Biochemist: The target is KdpE, a transcriptional regulatory protein from Mycobacterium tuberculosis: MTLVLVIDDEPQILRALRINLTVRGYQVITASTGAGALRAAAEHPPDVVILDLGLPDMSGIDVLGGLRGWLTAPVIVLSARTDSSDKVQALDAGADDYVTKPFGMDEFLARLRAAVRRNTAAAELEQPVIETDSFTVDLAGKKVIKDGAEVHLTPTEWGMLEMLARNRGKLVGRGELLKEVWGPAYATETHYLRVYLAQLRRKLEDDPSHPKHLLTESGMGYRFEA

The starting binder is a nanobody: ELQLVESGGGLVQAGGSLTVSCAASGDISSYHILGWSRQAPGKERELVAEIFLLDSTNYADTVKGRFTISRDNAKNTLYLQMNSLKPEDTAMYYCAAFRFRPGLIYEHWGQGTQVTVSG

Modelled complex:
Amino acid sequence: MTLVLVIDDEPQILRALRINLTVRGYQVITASTGAGALRAAAEHPPDVVILDLGLPDMSGIDVLGGLRGWLTAPVIVLSARTDSSDKVQALDAGADDYVTKPFGMDEFLARLRAAVRRNTAAAELEQPVIETDSFTVDLAGKKVIKDGAEVHLTPTEWGMLEMLARNRGKLVGRGELLKEVWGPAYATETHYLRVYLAQLRRKLEDDPSHPKHLLTESGMGYRFEA
Amino acid sequence: ELQLVESGGGLVQAGGSLTVSCAASGDISSYHILGWSRQAPGKERELVAEIFLLDSTNYADTVKGRFTISRDNAKNTLYLQMNSLKPEDTAMYYCAAFRFRPGLIYEHWGQGTQVTVSG
């Protein structure tokens, strides 16, 4: 069942979209602020986002930027809009479509279906594969290829690599990584991170003593660079 | 784990200025929301100012035009410049950082720095 996040501070819009989407078999969650939207999307990652740019606490462009740090689902901007510069800014920030208020519900729903279809087709054609100079991470197949052969990773090694690779280019904090991979009881056991990072480097880096891809940010956490 | 330490609070006369700082133990440049909140005795904690990932800002109505939030990512430090201070600005000032990820919400708070405005 497709999960839709509707982000708009107008209660009438939220109610109308919730009703119309629910009767068509969508699950709907709503947020009326930008901070609330980022929280909701983190707690329940949506399959599609409907985003109003005029939010009370932050610009919708900031919400879009925050979501695009990790969310690949389609984002349809829904706005009262004033000029073409707002449309260009939203599309440049990563929006998939822009719909002007007031809108016809049937037209909107058709655009929503098209965005969902495009995303599904792209996902089926794309393999979420991350290539580096030293190895290749196949997120869909849950495997790693180095020098043409699959590298065996334990479930814990894979869990650490997967989280780093899904957040490639971004800092992943020590506590965050421990909690996600080992669970909340291990949130302060930073020794495990060093041991497992060393194991991953030995298996995957061309020179484990001078890593290019599995990087430590001293005192802060870890980063995967492709 | 990101740790936040506020400093720069103190006693200041009404109409004066003060800058409070928040030193982070790590990189703040990827946090979605950085901000200042305050709590006066007997009151609930209230938002003062926020700065977002793309450097847009939000201010409480009570401080607009008087307070300026800024950050220095190279020093991992968040600032609040407070001008034209009033006795009602007296409070414990807390910095906070929020980072959102699938299945995880990071929320970090400092221990606060006291700002007291006399007169």

Where does it sit?

Structural biologist: On a largely helical surface. Its CDR1 touches target Ala35 and Gly66, CDR2 lies around target Asp57 and Asp62, and CDR3 covers target Leu38, Arg39, Ala42, Glu43 and Trp70. All structures and outcomes here are computed, not measured. Numbering is sequential along each chain, without an antibody scheme.

Biochemist: Each variant is made from the best design so far, the incumbent, and compared with it. How would you describe the impact of Phe52Ile with Asn58Lys?

Structural biologist: Strongly negative, by prediction. In CDR2, Phe52 rests against target Asp57, Met58 and Asp62, and Asn58 against target Asp57. The variant cannot be placed reliably. Losing the broad aromatic face may matter, but the mutations come together.

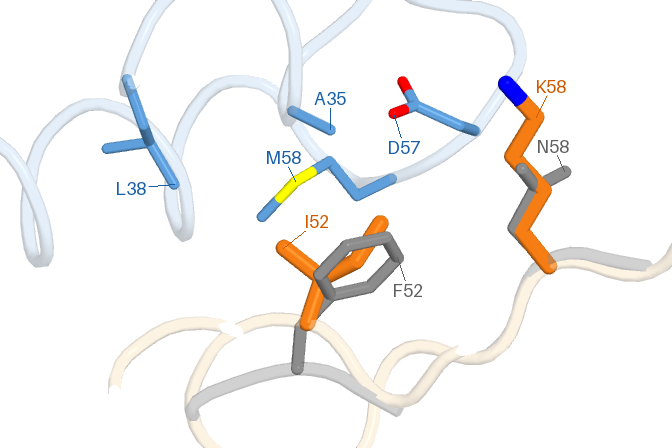
Phe52Ile and Asn58Lys, with old side chains gray, new ones orange, and target Ala35, Leu38, Asp57 and Met58 blue. Throughout, dashed lines are the polar contacts of just the one model drawn; the text counts only contacts that most of the models share.

Biochemist: Is Asp27Arg expected to increase affinity?

Structural biologist: No change is expected. Neither side chain at this CDR1 position holds a steady contact, though the binder shifts and sheds some CDR2 contacts.

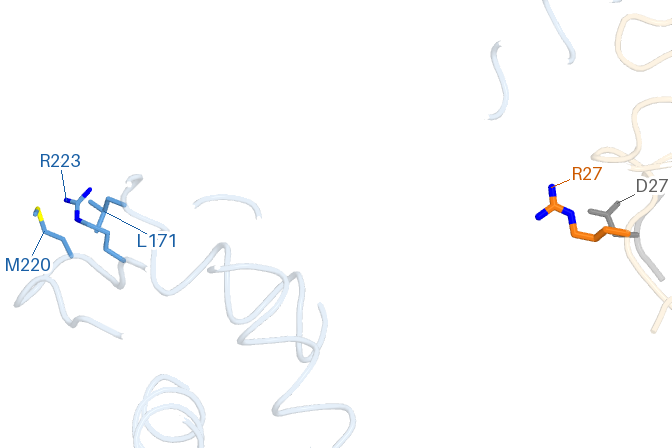
Asp27Arg, with target Leu171, Met220 and Arg223.

Biochemist: Would Phe52Met leave binding unaffected?

Structural biologist: No, predicted binding drops sharply, and no dependable pose emerges. Methionine is hydrophobic but flexible, so I infer that the flat, rigid ring is what suits the surface around target Met58.

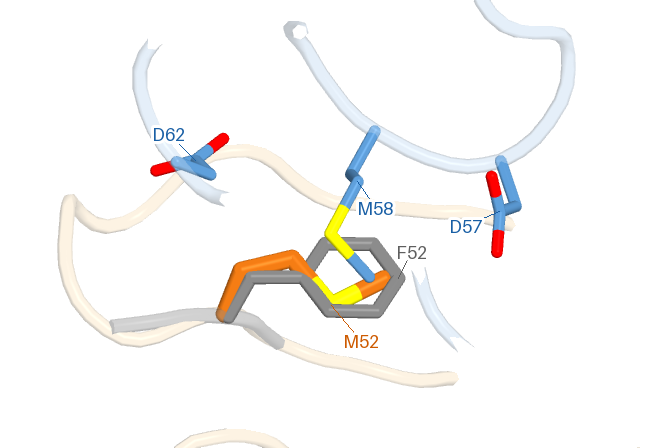
Phe52Met, with target Asp57, Met58 and Asp62.

Biochemist: Tell me plainly whether Arg101Lys helps or harms.

Structural biologist: Neither, in the prediction. Both positive side chains only graze the target from CDR3. The pose moves, and binder Phe100 trades its backbone hydrogen bond to target Trp70 for packing.

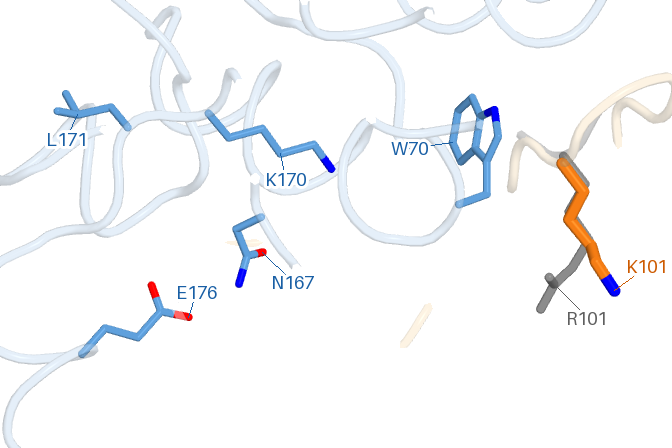
Arg101Lys, with target Trp70, Asn167, Lys170, Leu171 and Glu176.

Biochemist: Does His32Ser undermine what the incumbent does well?

Structural biologist: No, it is predicted to keep pace. His32 in CDR1 lies against target Gly66 and hydrogen-bonds to its backbone, whereas the shorter serine hardly reaches. Binder Leu53 settles onto target Gly65, perhaps compensating.

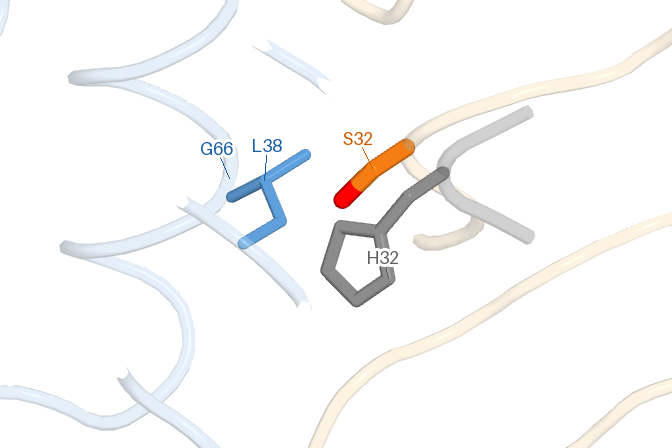
His32Ser, with target Leu38 and Gly66.

Biochemist: Is Asn58Lys with Ile105Trp favourable or unfavourable?

Structural biologist: Very unfavourable, as modelled, with no trustworthy placement. Ile105 in CDR3 fits against target Arg39, Ala42 and Glu43, where tryptophan may be too bulky. However, Asn58Lys, beside target Asp57, also appears in an earlier poor variant, so either could be responsible.

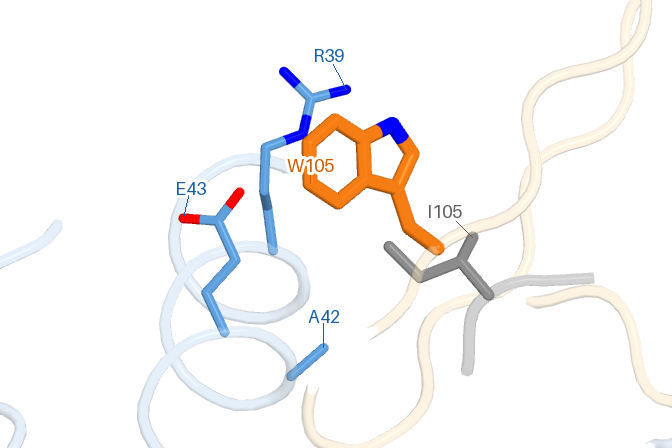
Ile105Trp, with target Arg39, Ala42 and Glu43.

Biochemist: What is the impact of Asp27Leu?

Structural biologist: A large predicted loss, leaving the pose uncertain. Binder Asp27 has no stable target contact and arginine is tolerated there, so the contacts don't explain this.

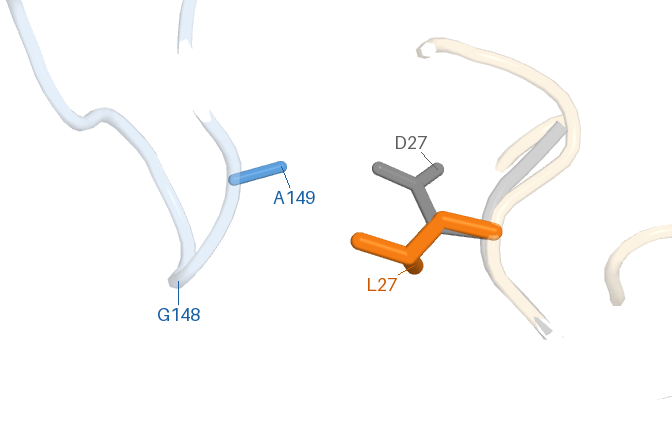
Asp27Leu, with target Gly148 and Ala149.

Biochemist: Should Ser56Asn with Tyr106Lys increase affinity?

Structural biologist: No, it is expected to stay level. Asparagine preserves the serine's hydrogen bond from CDR2 to target Asp62, and CDR3 position 106 has no lasting contact either way. As the binder shifts, gains in CDR3 may offset losses at its Ile33 and Leu54.

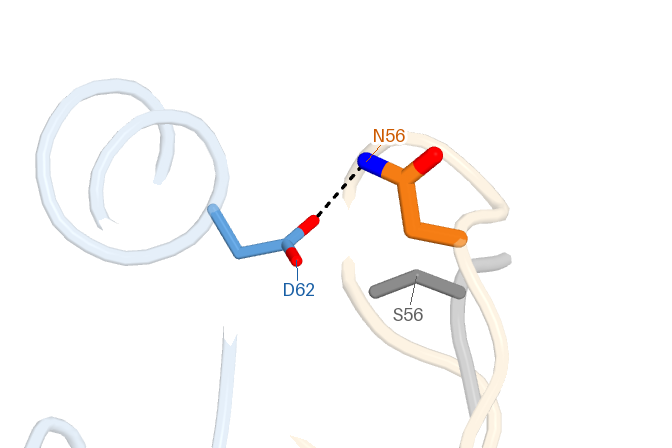
Ser56Asn, with target Asp62.

Biochemist: Is it true that Gly26Arg with Leu104Tyr leaves binding unaffected?

Structural biologist: Essentially yes, by prediction. CDR1 position 26 stays unengaged, and CDR3 position 104 still just brushes target Ala42. In the shifted pose, binder Glu107 gains a salt bridge with target Arg39, while binder His32 loses its hydrogen bond.

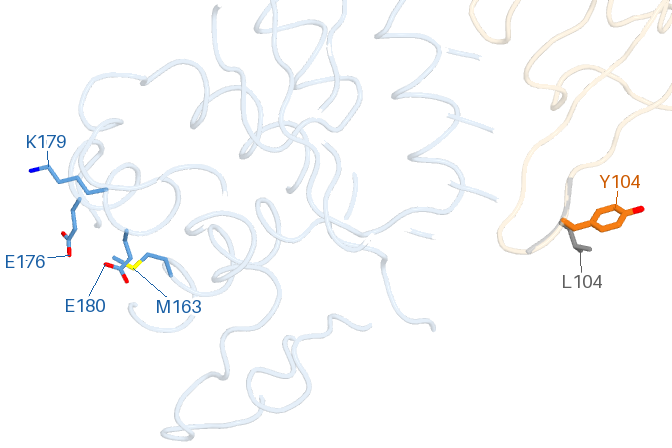
Leu104Tyr, with target Met163, Glu176, Lys179 and Glu180.

Biochemist: Does Arg99Trp help or harm?

Structural biologist: It is predicted to help, and this variant becomes the incumbent. The CDR3 arginine has no steady partner, whereas tryptophan lies against target Trp182, Gly183 and Pro184. A large ring plausibly suits this patch of aromatic surface, exposed backbone and proline. Binder Ser30 and Leu104 join the same patch, although binder His32 leaves target Gly66.

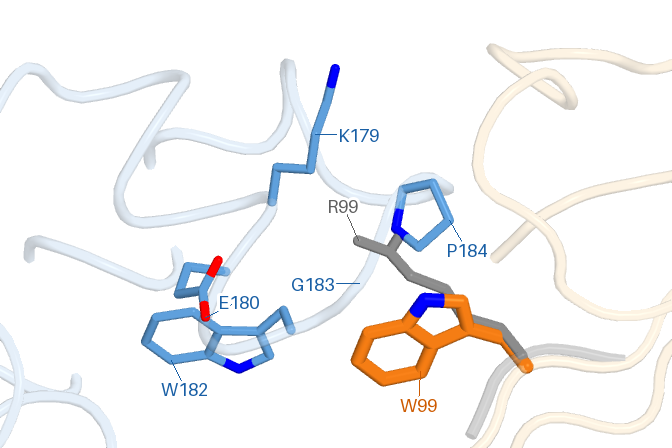
Arg99Trp, with target Trp182, Gly183 and Pro184.

Biochemist: Does Pro102Trp undermine the new incumbent?

Structural biologist: Yes, severely in the prediction, which yields no convincing pose. Pro102 nestles against target Pro45 and Trp70. Proline is compact and restricts the backbone, so tryptophan may both crowd that spot and loosen CDR3.

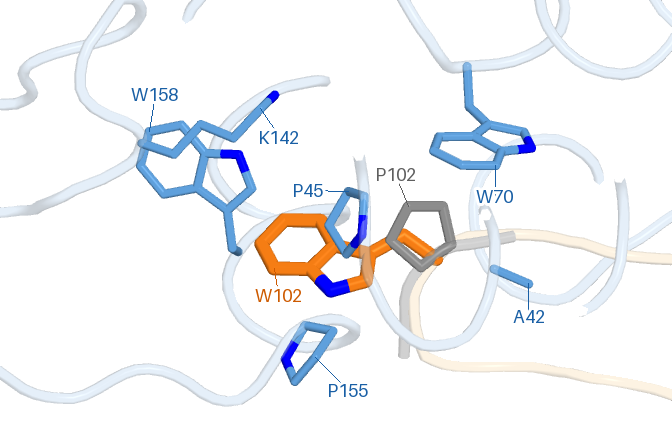
Pro102Trp, with target residues including Ala42, Pro45 and Trp70.

Biochemist: State whether Leu104Phe is favourable or unfavourable.

Structural biologist: Favourable, as computed, and it is carried forward. Leucine contacts target Trp182, while phenylalanine also reaches Thr156 and Val181, probably covering this largely nonpolar surface better. The earlier tyrosine variant shows no gain, but it includes Gly26Arg and lacks Arg99Trp, which may be needed to position the loop.

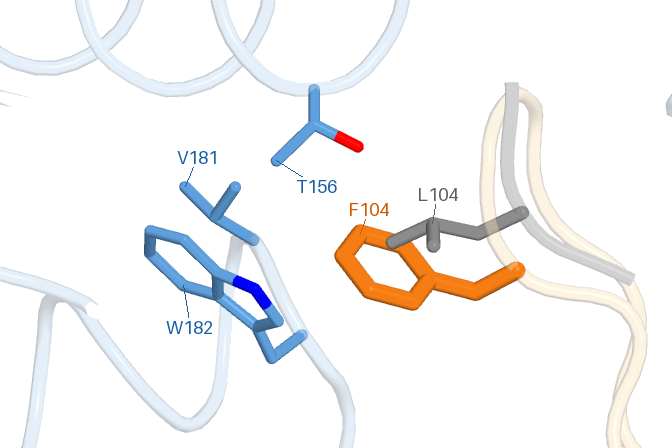
Leu104Phe, with target Thr156, Val181 and Trp182.

Biochemist: How would you describe the impact of Tyr31Phe with Asp55Gly?

Structural biologist: Slightly positive, by prediction, and both enter the incumbent. In CDR1, Phe31 keeps tyrosine's contact with target Pro184 and adds Ala185, which binder Leu2 now also engages. CDR2 position 55 only skims target Asp62 before and after, though glycine removes a potentially repulsive charge. Neither mutation can be credited alone.

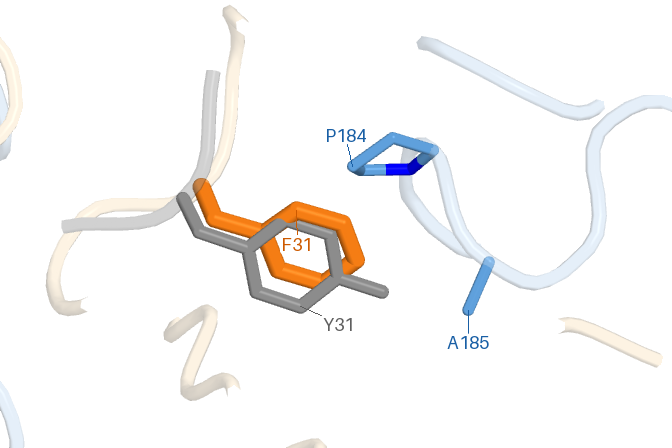
Tyr31Phe, with target Pro184 and Ala185.

Biochemist: Is Ser30Thr expected to increase affinity?

Structural biologist: No real change is expected, so serine stays. It sits against target Pro184, which the branched threonine touches only lightly. Meanwhile, binder Phe104 exchanges target Tyr186 for Thr156.

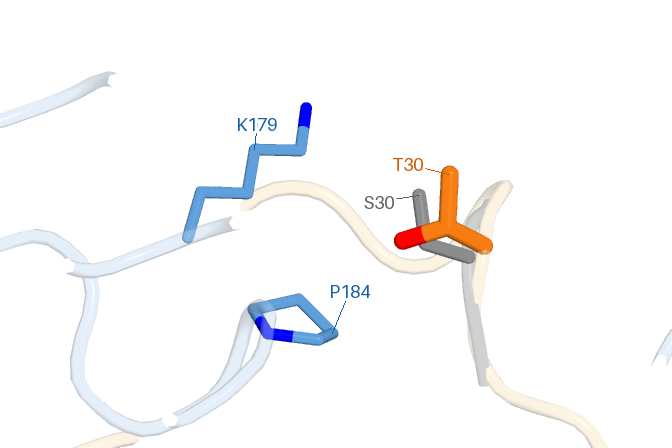
Ser30Thr, with target Lys179 and Pro184.

Biochemist: Would Leu53Asn leave binding unaffected?

Structural biologist: No, modelled binding drops. Leu53 in CDR2 covers target Gly65, whereas asparagine merely grazes target Asp62. Glycine leaves the helix surface open, which probably suits a nonpolar side chain better than an amide lacking a partner.

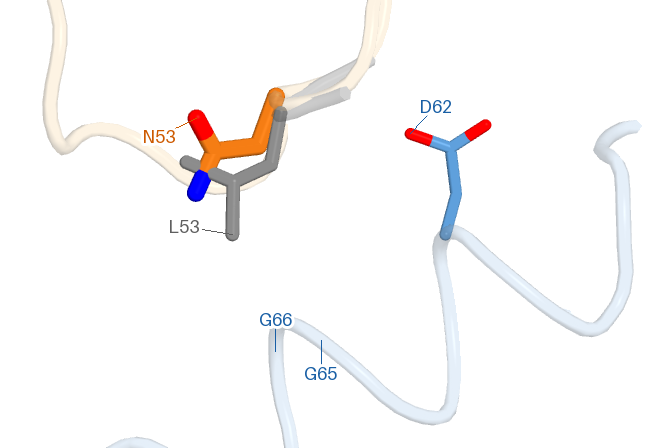
Leu53Asn, with target Asp62, Gly65 and Gly66.

Biochemist: Does Leu53Tyr help or harm?

Structural biologist: It harms predicted binding. Tyrosine hydrogen-bonds to the backbone of target Gly65 and Gly66, but binder Leu2, His32 and Phe52 lose contacts. As with asparagine, binder Glu50 comes near the like-charged target Asp57. Leucine's fit seems to matter more than added hydrogen bonds.

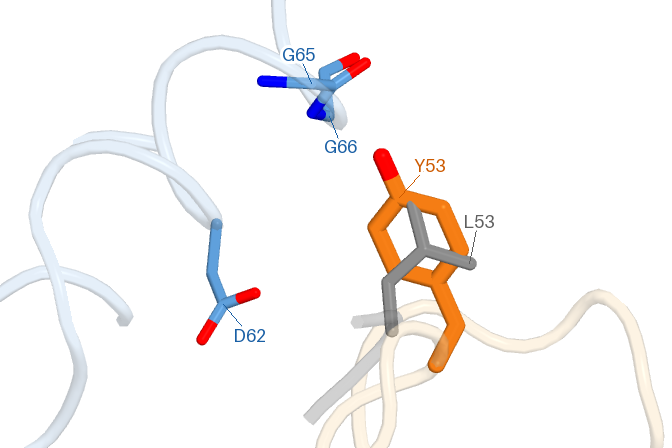
Leu53Tyr, with target Asp62, Gly65 and Gly66.

Biochemist: Does Phe31Ala with Trp99Ser undermine the incumbent?

Structural biologist: No, it is predicted to keep pace, though it is not adopted. Both small side chains lose the rings' contacts along target Trp182 to Ala185. The pose shifts, restoring the hydrogen bond from binder His32 to target Gly66. That hardly explains the tolerance, and it cautions against calling either ring essential.

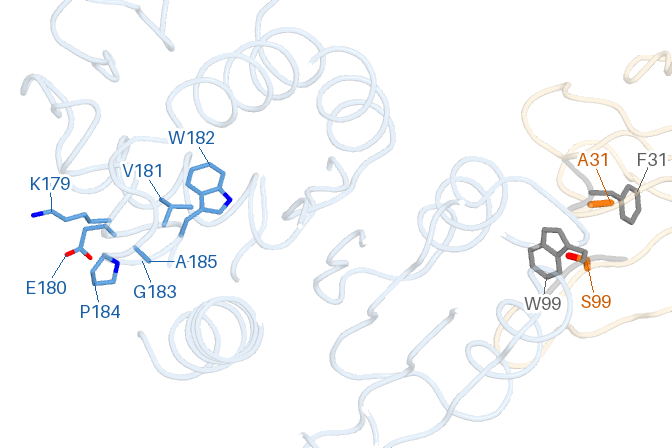
Trp99Ser and Phe31Ala, with target Lys179 through Ala185.

Biochemist: Which design is best overall?

Structural biologist: The one carrying Tyr31Phe, Asp55Gly, Arg99Trp and Leu104Phe: ELQLVESGGGLVQAGGSLTVSCAASGDISSFHILGWSRQAPGKERELVAEIFLLGSTNYADTVKGRFTISRDNAKNTLYLQMNSLKPEDTAMYYCAAFWFRPGFIYEHWGQGTQVTVSG

Its predicted binding is far better than the starting design's, with moderate confidence in the modelled interface.

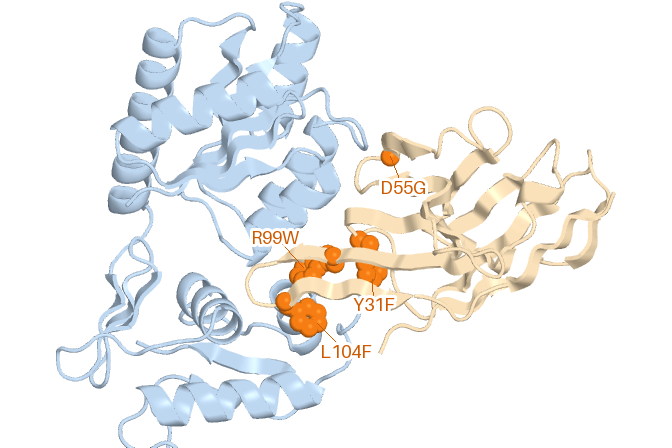
The final complex, with the target pale blue, the binder pale orange and the mutated side chains as orange spheres.

Biochemist: What does this target want from a binder?

Structural biologist: In CDR2, the predictions favour aromatic Phe52 against target Met58, leucines at 53 and 54 along the neighbouring helix, and a hydrogen-bonding side chain at 56 for target Asp62. In CDR3, they favour compact Pro102 against target Pro45 and Trp70, with nonpolar Phe100 and Ile105 around target Arg39, though neither of those two is changed alone.

The clearest predicted gains come from aromatic rings at binder positions 99 and 104, which extend the interface around target Trp182, although a shifted pose can do without the rings at 31 and 99. Binder positions 30, 32 and 101 tolerate the substitutions tried.

The predictions argue against removing the binder's ring at 52, putting polar side chains at 53, adding bulk at 102 or placing leucine at 27. Lysine at 58 and tryptophan at 105 remain suspect, but appear only in paired mutations.